The target is a gene transfer agent protein from Hirschia, possibly a single domain of it. The site lies mostly on its β-strands, which the starting 63-residue minibinder meets with a strand, a helix and loops.

Target sequence: MSSSLLTGAERALQDAVLAALKEHSQIQEVFGSKPRILGDLGGAKPAYPYLVIGQHEVRPANASGVIIQDHVIDLQVMTRWGGRAGARDAVSLVQSILDDAALVLQGHNLVWCYVAFSDSLMLRDQQTFKSVVRIKARTTPLD

Starting binder: MKEKSVVLKVYDPSTGDIYYFNINYRVRDDDPDDDNDIEFFASAIRELLDLDDDDDIIIEVIN

A model of the two together, with the target as the first chain:
């Protein structure tokens, strides 16, 4: 049973997702030269567009002494210019990077990872689009 | 990979707003959690609408 003081599956997956996005050659064209790919929103709100990790749920799926953890992780993609098409383009890039990705996690194996769905909504300011990309994944500890 | 769809009607009684979400979603063949659980979609809808767990919404599957 993993301790929360070591790199747990939740943190390992989040770090790997962020690294995969930041390292992709096309990410800077959408999210800037120090790409606005964030684990959380700190004090200051970043410029648009940006991506931030939202909700992350981990459920045990263990079977008799085999540790298996199933994840649902939401990525929020915030865009302002380019309308719905711009939001879809940013989401499509994120999906292309993460769907069926072979991520390397610290201390864990990634059994599978896939995009379950995405959706987008224009916010009340009638300029900003908020999109959610929902990823499902299964992990097991390395040892 | 299974491809599925669901249409969700979302009603916010505090504002009277009604939203319809037409979600095309995927489930891996070896993902055992392929149930069309309303709670799965509810969490994504709350995230998308910037709502927390305390906000009342009513979600109905209508496909």
């Amino acid at each position: 049973m993993s301790s929360s003081l070591l790199t747990g599956a939740e943190r390992a997956l989040q770090d790997a997702v962020l690294a995969a996005l930041k390292e992709h050659s096309q990410i800077q064209e959408v999210f800037g030269s120090k790409p606005r790919i964030l684990g959380d929103l700190g004090g200051a709100k970043p410029a648009y567009p940006y991506l931030v990790i939202g909700q992350h749920e981990v459920r045990p799926a263990n079977a008799s002494g085999v540790i298996i953890q199933d994840h649902v992780i939401d990525l929020q993609v915030m865009t302002r210019w380019g309308g719905r098409a711009g939001a879809r383009d940013a989401v499509s890039l994120v999906q292309s990077i993460l769907d069926d990705a072979a991520l390397v996690l610290q201390g864990h194996n990634l059994v599978w990872c896939y995009v379950a769905f995405s959706d987008s909504l224009m916010l009340r300011d009638q300029q900003t689009f908020k999109s959610v990309v929902r990823i499902k994944a299964r992990t097991t500890p390395l040892d | 990979m299974k491809e599925k769809s669901v249409v969700l009607k979302v009603y916010d009684p505090s504002t009277g707003d009604i939203y319809y979400f037409n979600i095309n979603y995927r489930v891996r063949d070896d993902d055992p959690d392929d149930d069309n659980d309303i709670e799965f979609f509810a969490s994504a809808i709350r995230e998308l609408l910037d709502l927390d767990d305390d906000d009342d919404i009513i979600i109905e599957v209508i496909n």

All structures here are models, so every effect on binding is a prediction. Each mutant derives from the running best, initially the starting binder. Mutated residues are the binder's, and the partners they touch are the target's.

R26D+R28Q changes two arginines: R26 forms a salt bridge with target D99 and hydrogen-bonds to the backbones of V115 and A116, while R28 rests on W112 and Y114. Against the running best, predicted binding is much weaker. Only the A116 and Y114 contacts survive, suggesting that charge pairing, aromatic packing or both matter here.

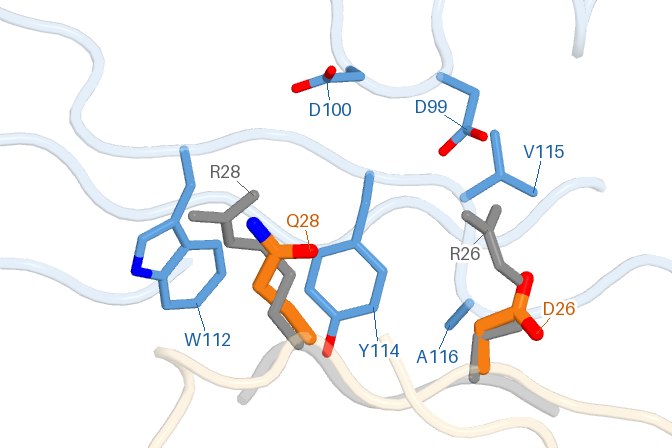
R26D+R28Q near target D99, W112 and Y114, with old side chains gray, new ones orange and target residues blue. The close-ups each come from a single predicted structure, whose polar contacts are dashed; a bond that most other predictions lack is treated as absent in the text.

R26K+A44I+E47D alters R26 again, along with A44, which lies on target F117, and E47, which reaches G54, Q55, D74, Q76 and V132. As a result, predicted affinity decreases sharply. No reliable pose emerges, so contacts cannot identify the cause.

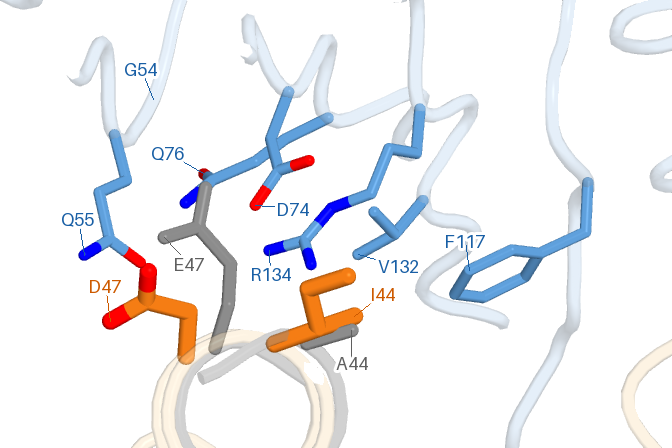
E47D and A44I, laid onto the earlier pose, near target D74, Q76 and F117.

R26K+D33N+F40V combines the same lysine with changes at D33, which has no steady partner, and F40, which lies against target V72, F117, R134 and K136. Modelled binding goes down. Lysine keeps the D99 bridge but loses the V115 bond, and valine, probably too short, loses the ring's packing. Either could contribute.

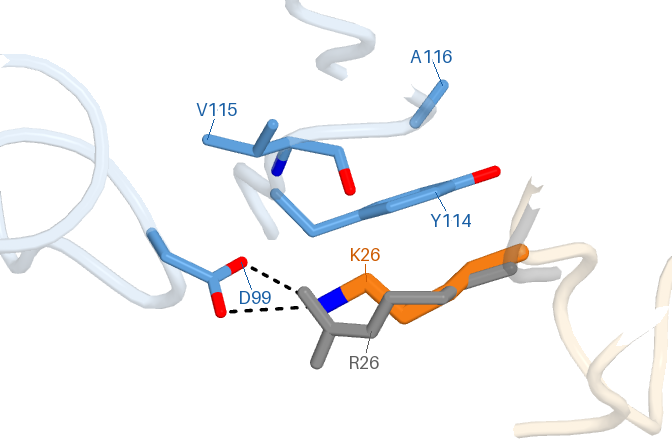
R26K beside target D99, Y114, V115 and A116.

D30V+F40L replaces D30, which grazes target W112, and the F40 ring. Compared with the running best, computed binding is far weaker. The model finds no trustworthy placement, leaving a need for an aromatic residue at 40 plausible but unproven.

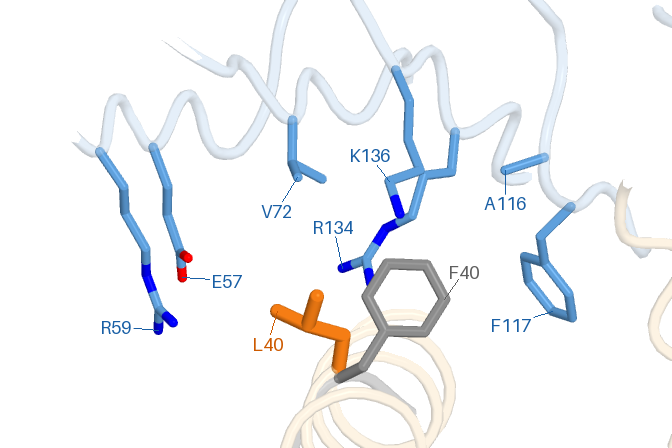
F40L among target V72, F117, R134 and K136.

In E47L+D53P, the outgoing E47 hydrogen-bonds to target Q55 and Q76 but sits near the like-charged D74; D53 has no regular contact. With these mutations, predicted affinity increases, and the mutant becomes the running best. Leucine packs against G54, D74, Q76 and V132, while proline stays off the interface. Relief of repulsion may outweigh the lost hydrogen bonds, although proline could also help by stiffening its loop.

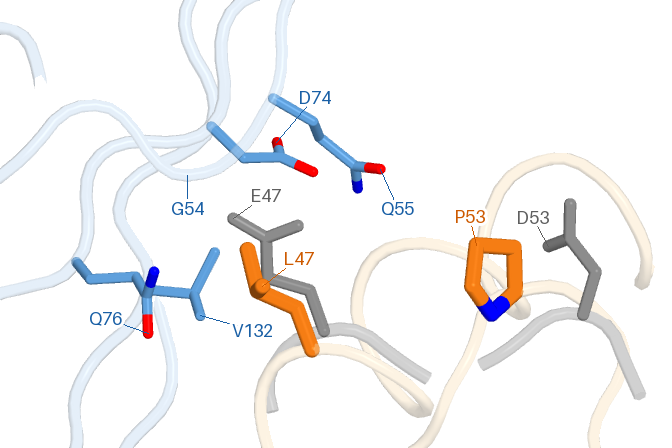
E47L+D53P, with target Q55, D74, Q76 and V132.

N24P+S43T+L47E changes N24, at the fringe of target A116 and F117, S43, bonded to Q55 and R134, and the new leucine. Binding is expected to go down. Glutamate regains its hydrogen bonds but again confronts D74, consistent with an acid being unwelcome here. Threonine also loses the Q55 bond, and proline may disturb the binder's strand.

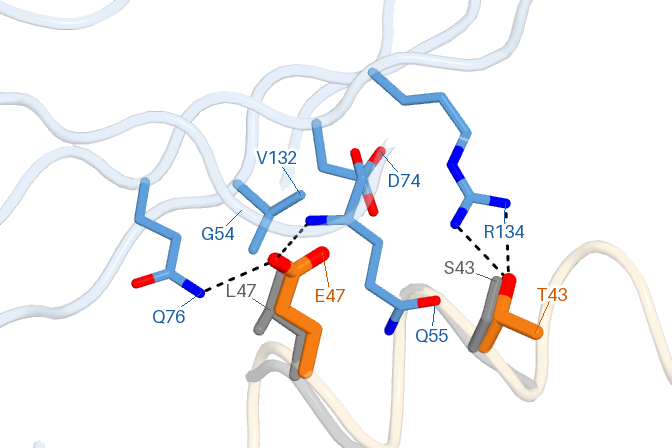
L47E and S43T near target Q55, D74, Q76 and R134.

F40Y+S43P+L47I alters three helix residues: F40 on target F117, R134 and K136, S43 bonded to Q55 and R134, and L47 over D74, Q76 and V132. The mutant is predicted to bind more strongly than the running best and replaces it. Tyrosine retains F117 and R134, proline makes only light contact, and isoleucine adds packing on K130. Binder F21, A44 and D50 gain target L121, V132 and L123, respectively, suggesting a better-seated binder, though no single mutation can be credited.

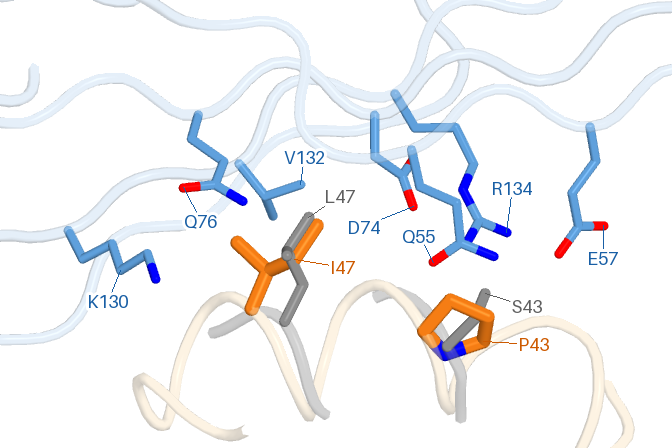
L47I and S43P near target Q55, D74, K130 and V132.

D33N+L49F changes the unengaged D33 and L49, which just brushes target L121. As a result, modelled affinity decreases. N33 bonds to D70 and F49 settles on L121, but binder F21, I47 and D50 each lose a packing contact. The larger ring may displace its neighbours.

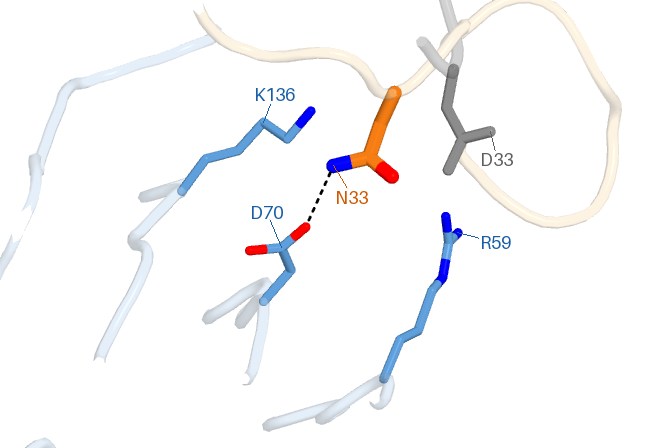
D33N near target R59, D70 and K136.

L48F+L49W enlarges both L49 and L48, the latter nestled among target D119, S120, L121, S131 and V132. Predicted binding goes down steeply. F48 keeps those partners, W49 finds none, and binder F21, A44 and D50 lose packing, perhaps because the added bulk shifts the helix.

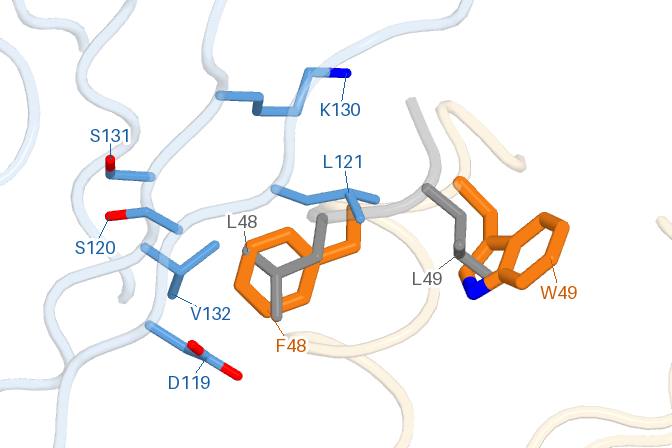
L48F+L49W beside target D119, L121 and V132.

T15M+A44S+L48S replaces T15, marginally near target R124, A44, on F117 and V132, and L48. Relative to the running best, computed binding is much weaker. M15 remains peripheral, S44 keeps only F117, and S48 scarcely reaches the target. Small polar groups probably cover this partly hydrophobic patch poorly.

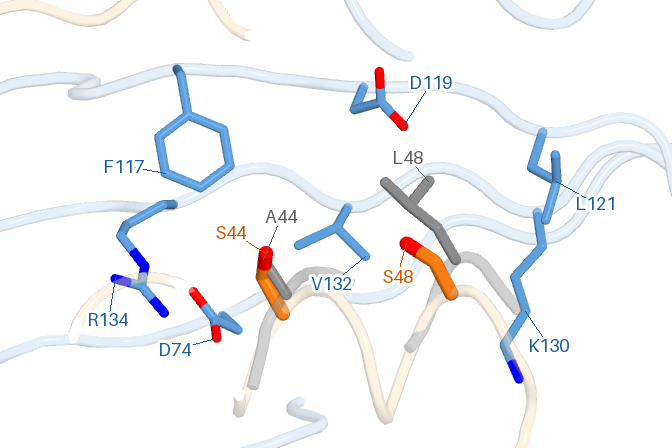
L48S and A44S near target F117, L121 and V132.

Y25A+F41Y changes two rings that lie on target F117. With this pair, predicted affinity holds, and the running best is retained. Both replacements still touch F117, so a large side chain at 25 appears dispensable, at least alongside Y41.

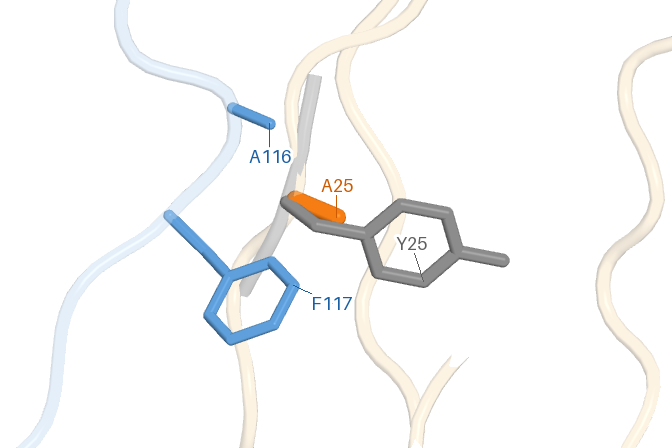
Y25A beside target A116 and F117.

N24F+V27A+L48Y alters N24 and V27, which skim target F117 and Y114, respectively, and the well-packed L48. Modelled binding goes down markedly. Positions 24 and 27 stay marginal. Y48 bonds to the D119 backbone but loses S120 and S131, and binder F21, Y40 and A44 lose packing, again suggesting that a ring fits poorly at 48.

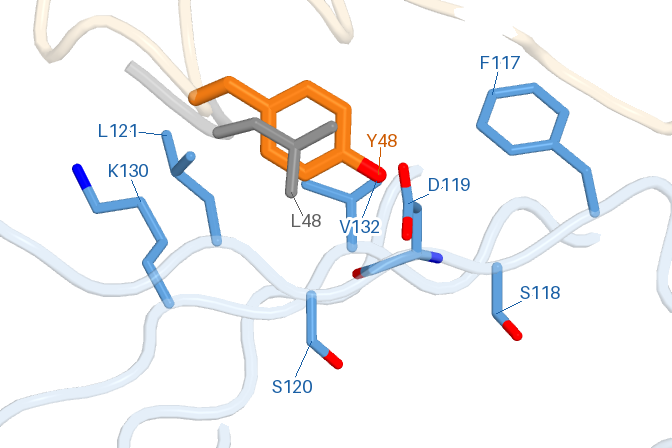
L48Y among target D119, S120, L121 and V132.

P43S+D50G replaces the lightly engaged P43 and D50, which packs against target L123 and K130 and forms a salt bridge with the latter. Against the running best, predicted binding is weaker. Serine bonds to D74 and R134, but this apparently cannot offset the loss of D50's bridge and packing.

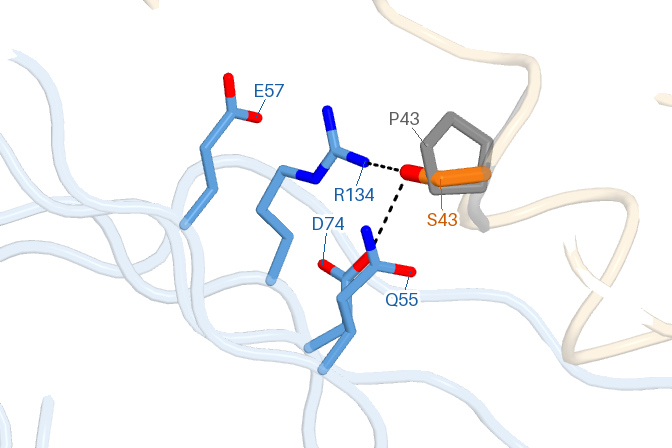
P43S near target Q55, D74 and R134.

F21V+N22L+F41I changes F21, on target L121, the unengaged N22, and F41, on F117. As a result, computed affinity decreases. V21 no longer reaches L121, L22 only grazes D119, and although I41 retains F117, binder Y40 slips off F117 and R134. The two rings may help position the binder.

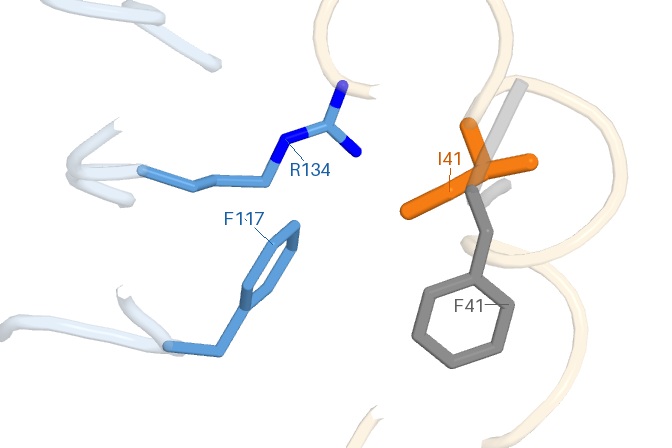
F41I beside target F117 and R134.

D31E+D34P alters two loop residues: D31 forms a salt bridge with target K136, and D34 has no steady partner. Predicted binding goes up, making this the running best. E31 keeps the bridge while packing on W112 and Y114 and hydrogen-bonding to Y114. Its extra methylene probably eases reaching all three, though P34, still off the interface, may steady the loop.

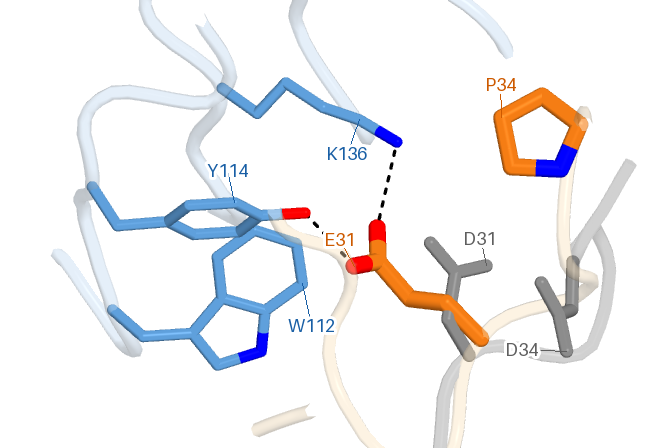
D31E+D34P, with target W112, Y114 and K136.

E31D+P43L shortens that glutamate and replaces the proline that skims target Q55, D74 and R134. Compared with the running best, modelled binding is far weaker. D31 keeps its bridge and hydrogen bond but loses Y114 packing and nears the acidic D70. L43 meets E57, and binder Y40 leaves F117, R134 and K136, so bulk at 43 may also be responsible.

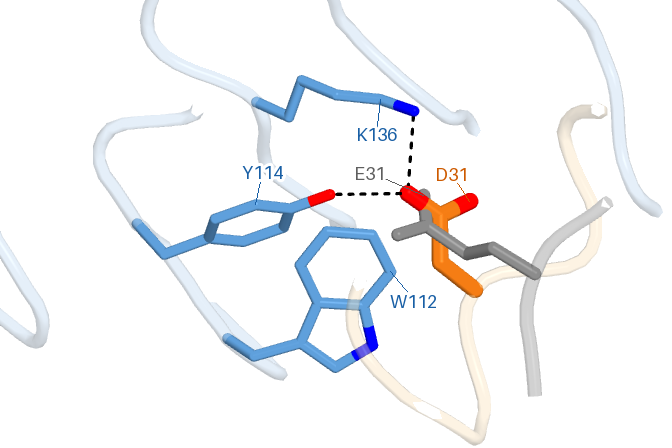
E31D beside target W112, Y114 and K136.

F21M+L48N replaces two residues that share target L121. With these mutations, predicted affinity decreases greatly. M21 only brushes D119, while N48 bonds to D119 and touches V132. Neither packs on L121, and one new hydrogen bond seems a poor exchange for that hydrophobic cover.

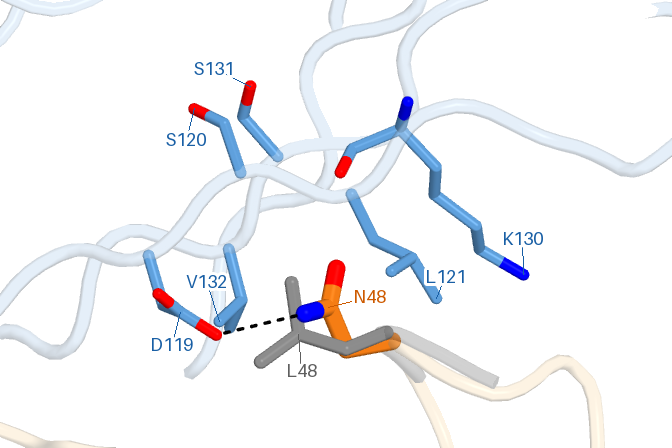
L48N among target D119, L121 and V132.

E31K+P43M reverses the charge facing target K136 and enlarges the lightly touching P43. Computed binding goes down sharply. K31 pairs with D70 but abandons W112, Y114 and K136 and approaches the positive R138. M43 meets Q55, and binder Y40 loses its packing on R134. Both misplaced charge and crowding are plausible causes.

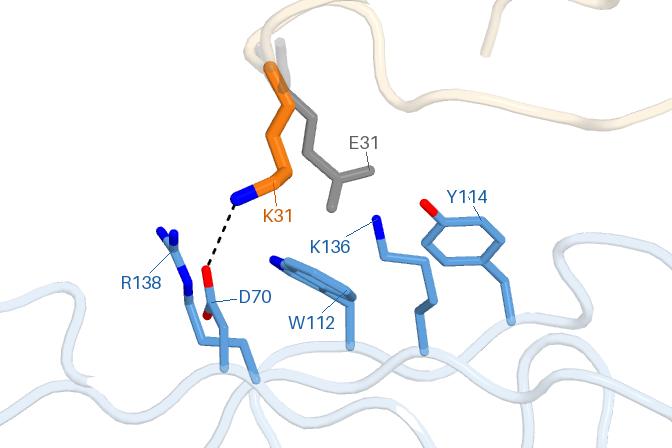
E31K near target D70, Y114, K136 and R138.

The best design overall carries D31E+D34P+F40Y+S43P+E47I+D53P. Its interface is modelled with confidence, and it is predicted to bind far better than the starting binder.

Final binder: MKEKSVVLKVYDPSTGDIYYFNINYRVRDDEPDPDNDIEYFAPAIRILLDLDPDDDIIIEVIN

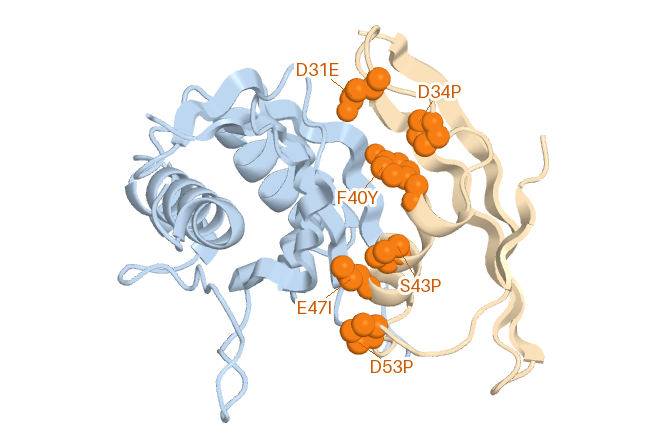
The final complex, with the target pale blue, the binder pale orange and side chains that differ from the start as orange spheres.

The predictions favor a hydrophobic centre with matched charges around it, although mutations always came in groups and individual preferences remain inferences. On the binder helix, they favor leucine at 48 against target L121 and V132, isoleucine or leucine at 47 beside D74, an aromatic residue at 40 over F117 and R134, and compact residues at 43 and 44. Binder F21 covers target L121, while I23, Y25 and F41 surround F117, with some latitude at 25 and 41. At the rim, binder R26 pairs with target D99, E31 with K136 and D50 with K130, and both R28 and E31 lie on W112 and Y114. The models disfavor an acid at 47, a positive charge at 31, bulk at 43 or 49, and rings or polar groups at 48. New hydrogen bonds that come at the expense of packing generally accompany weaker predicted binding.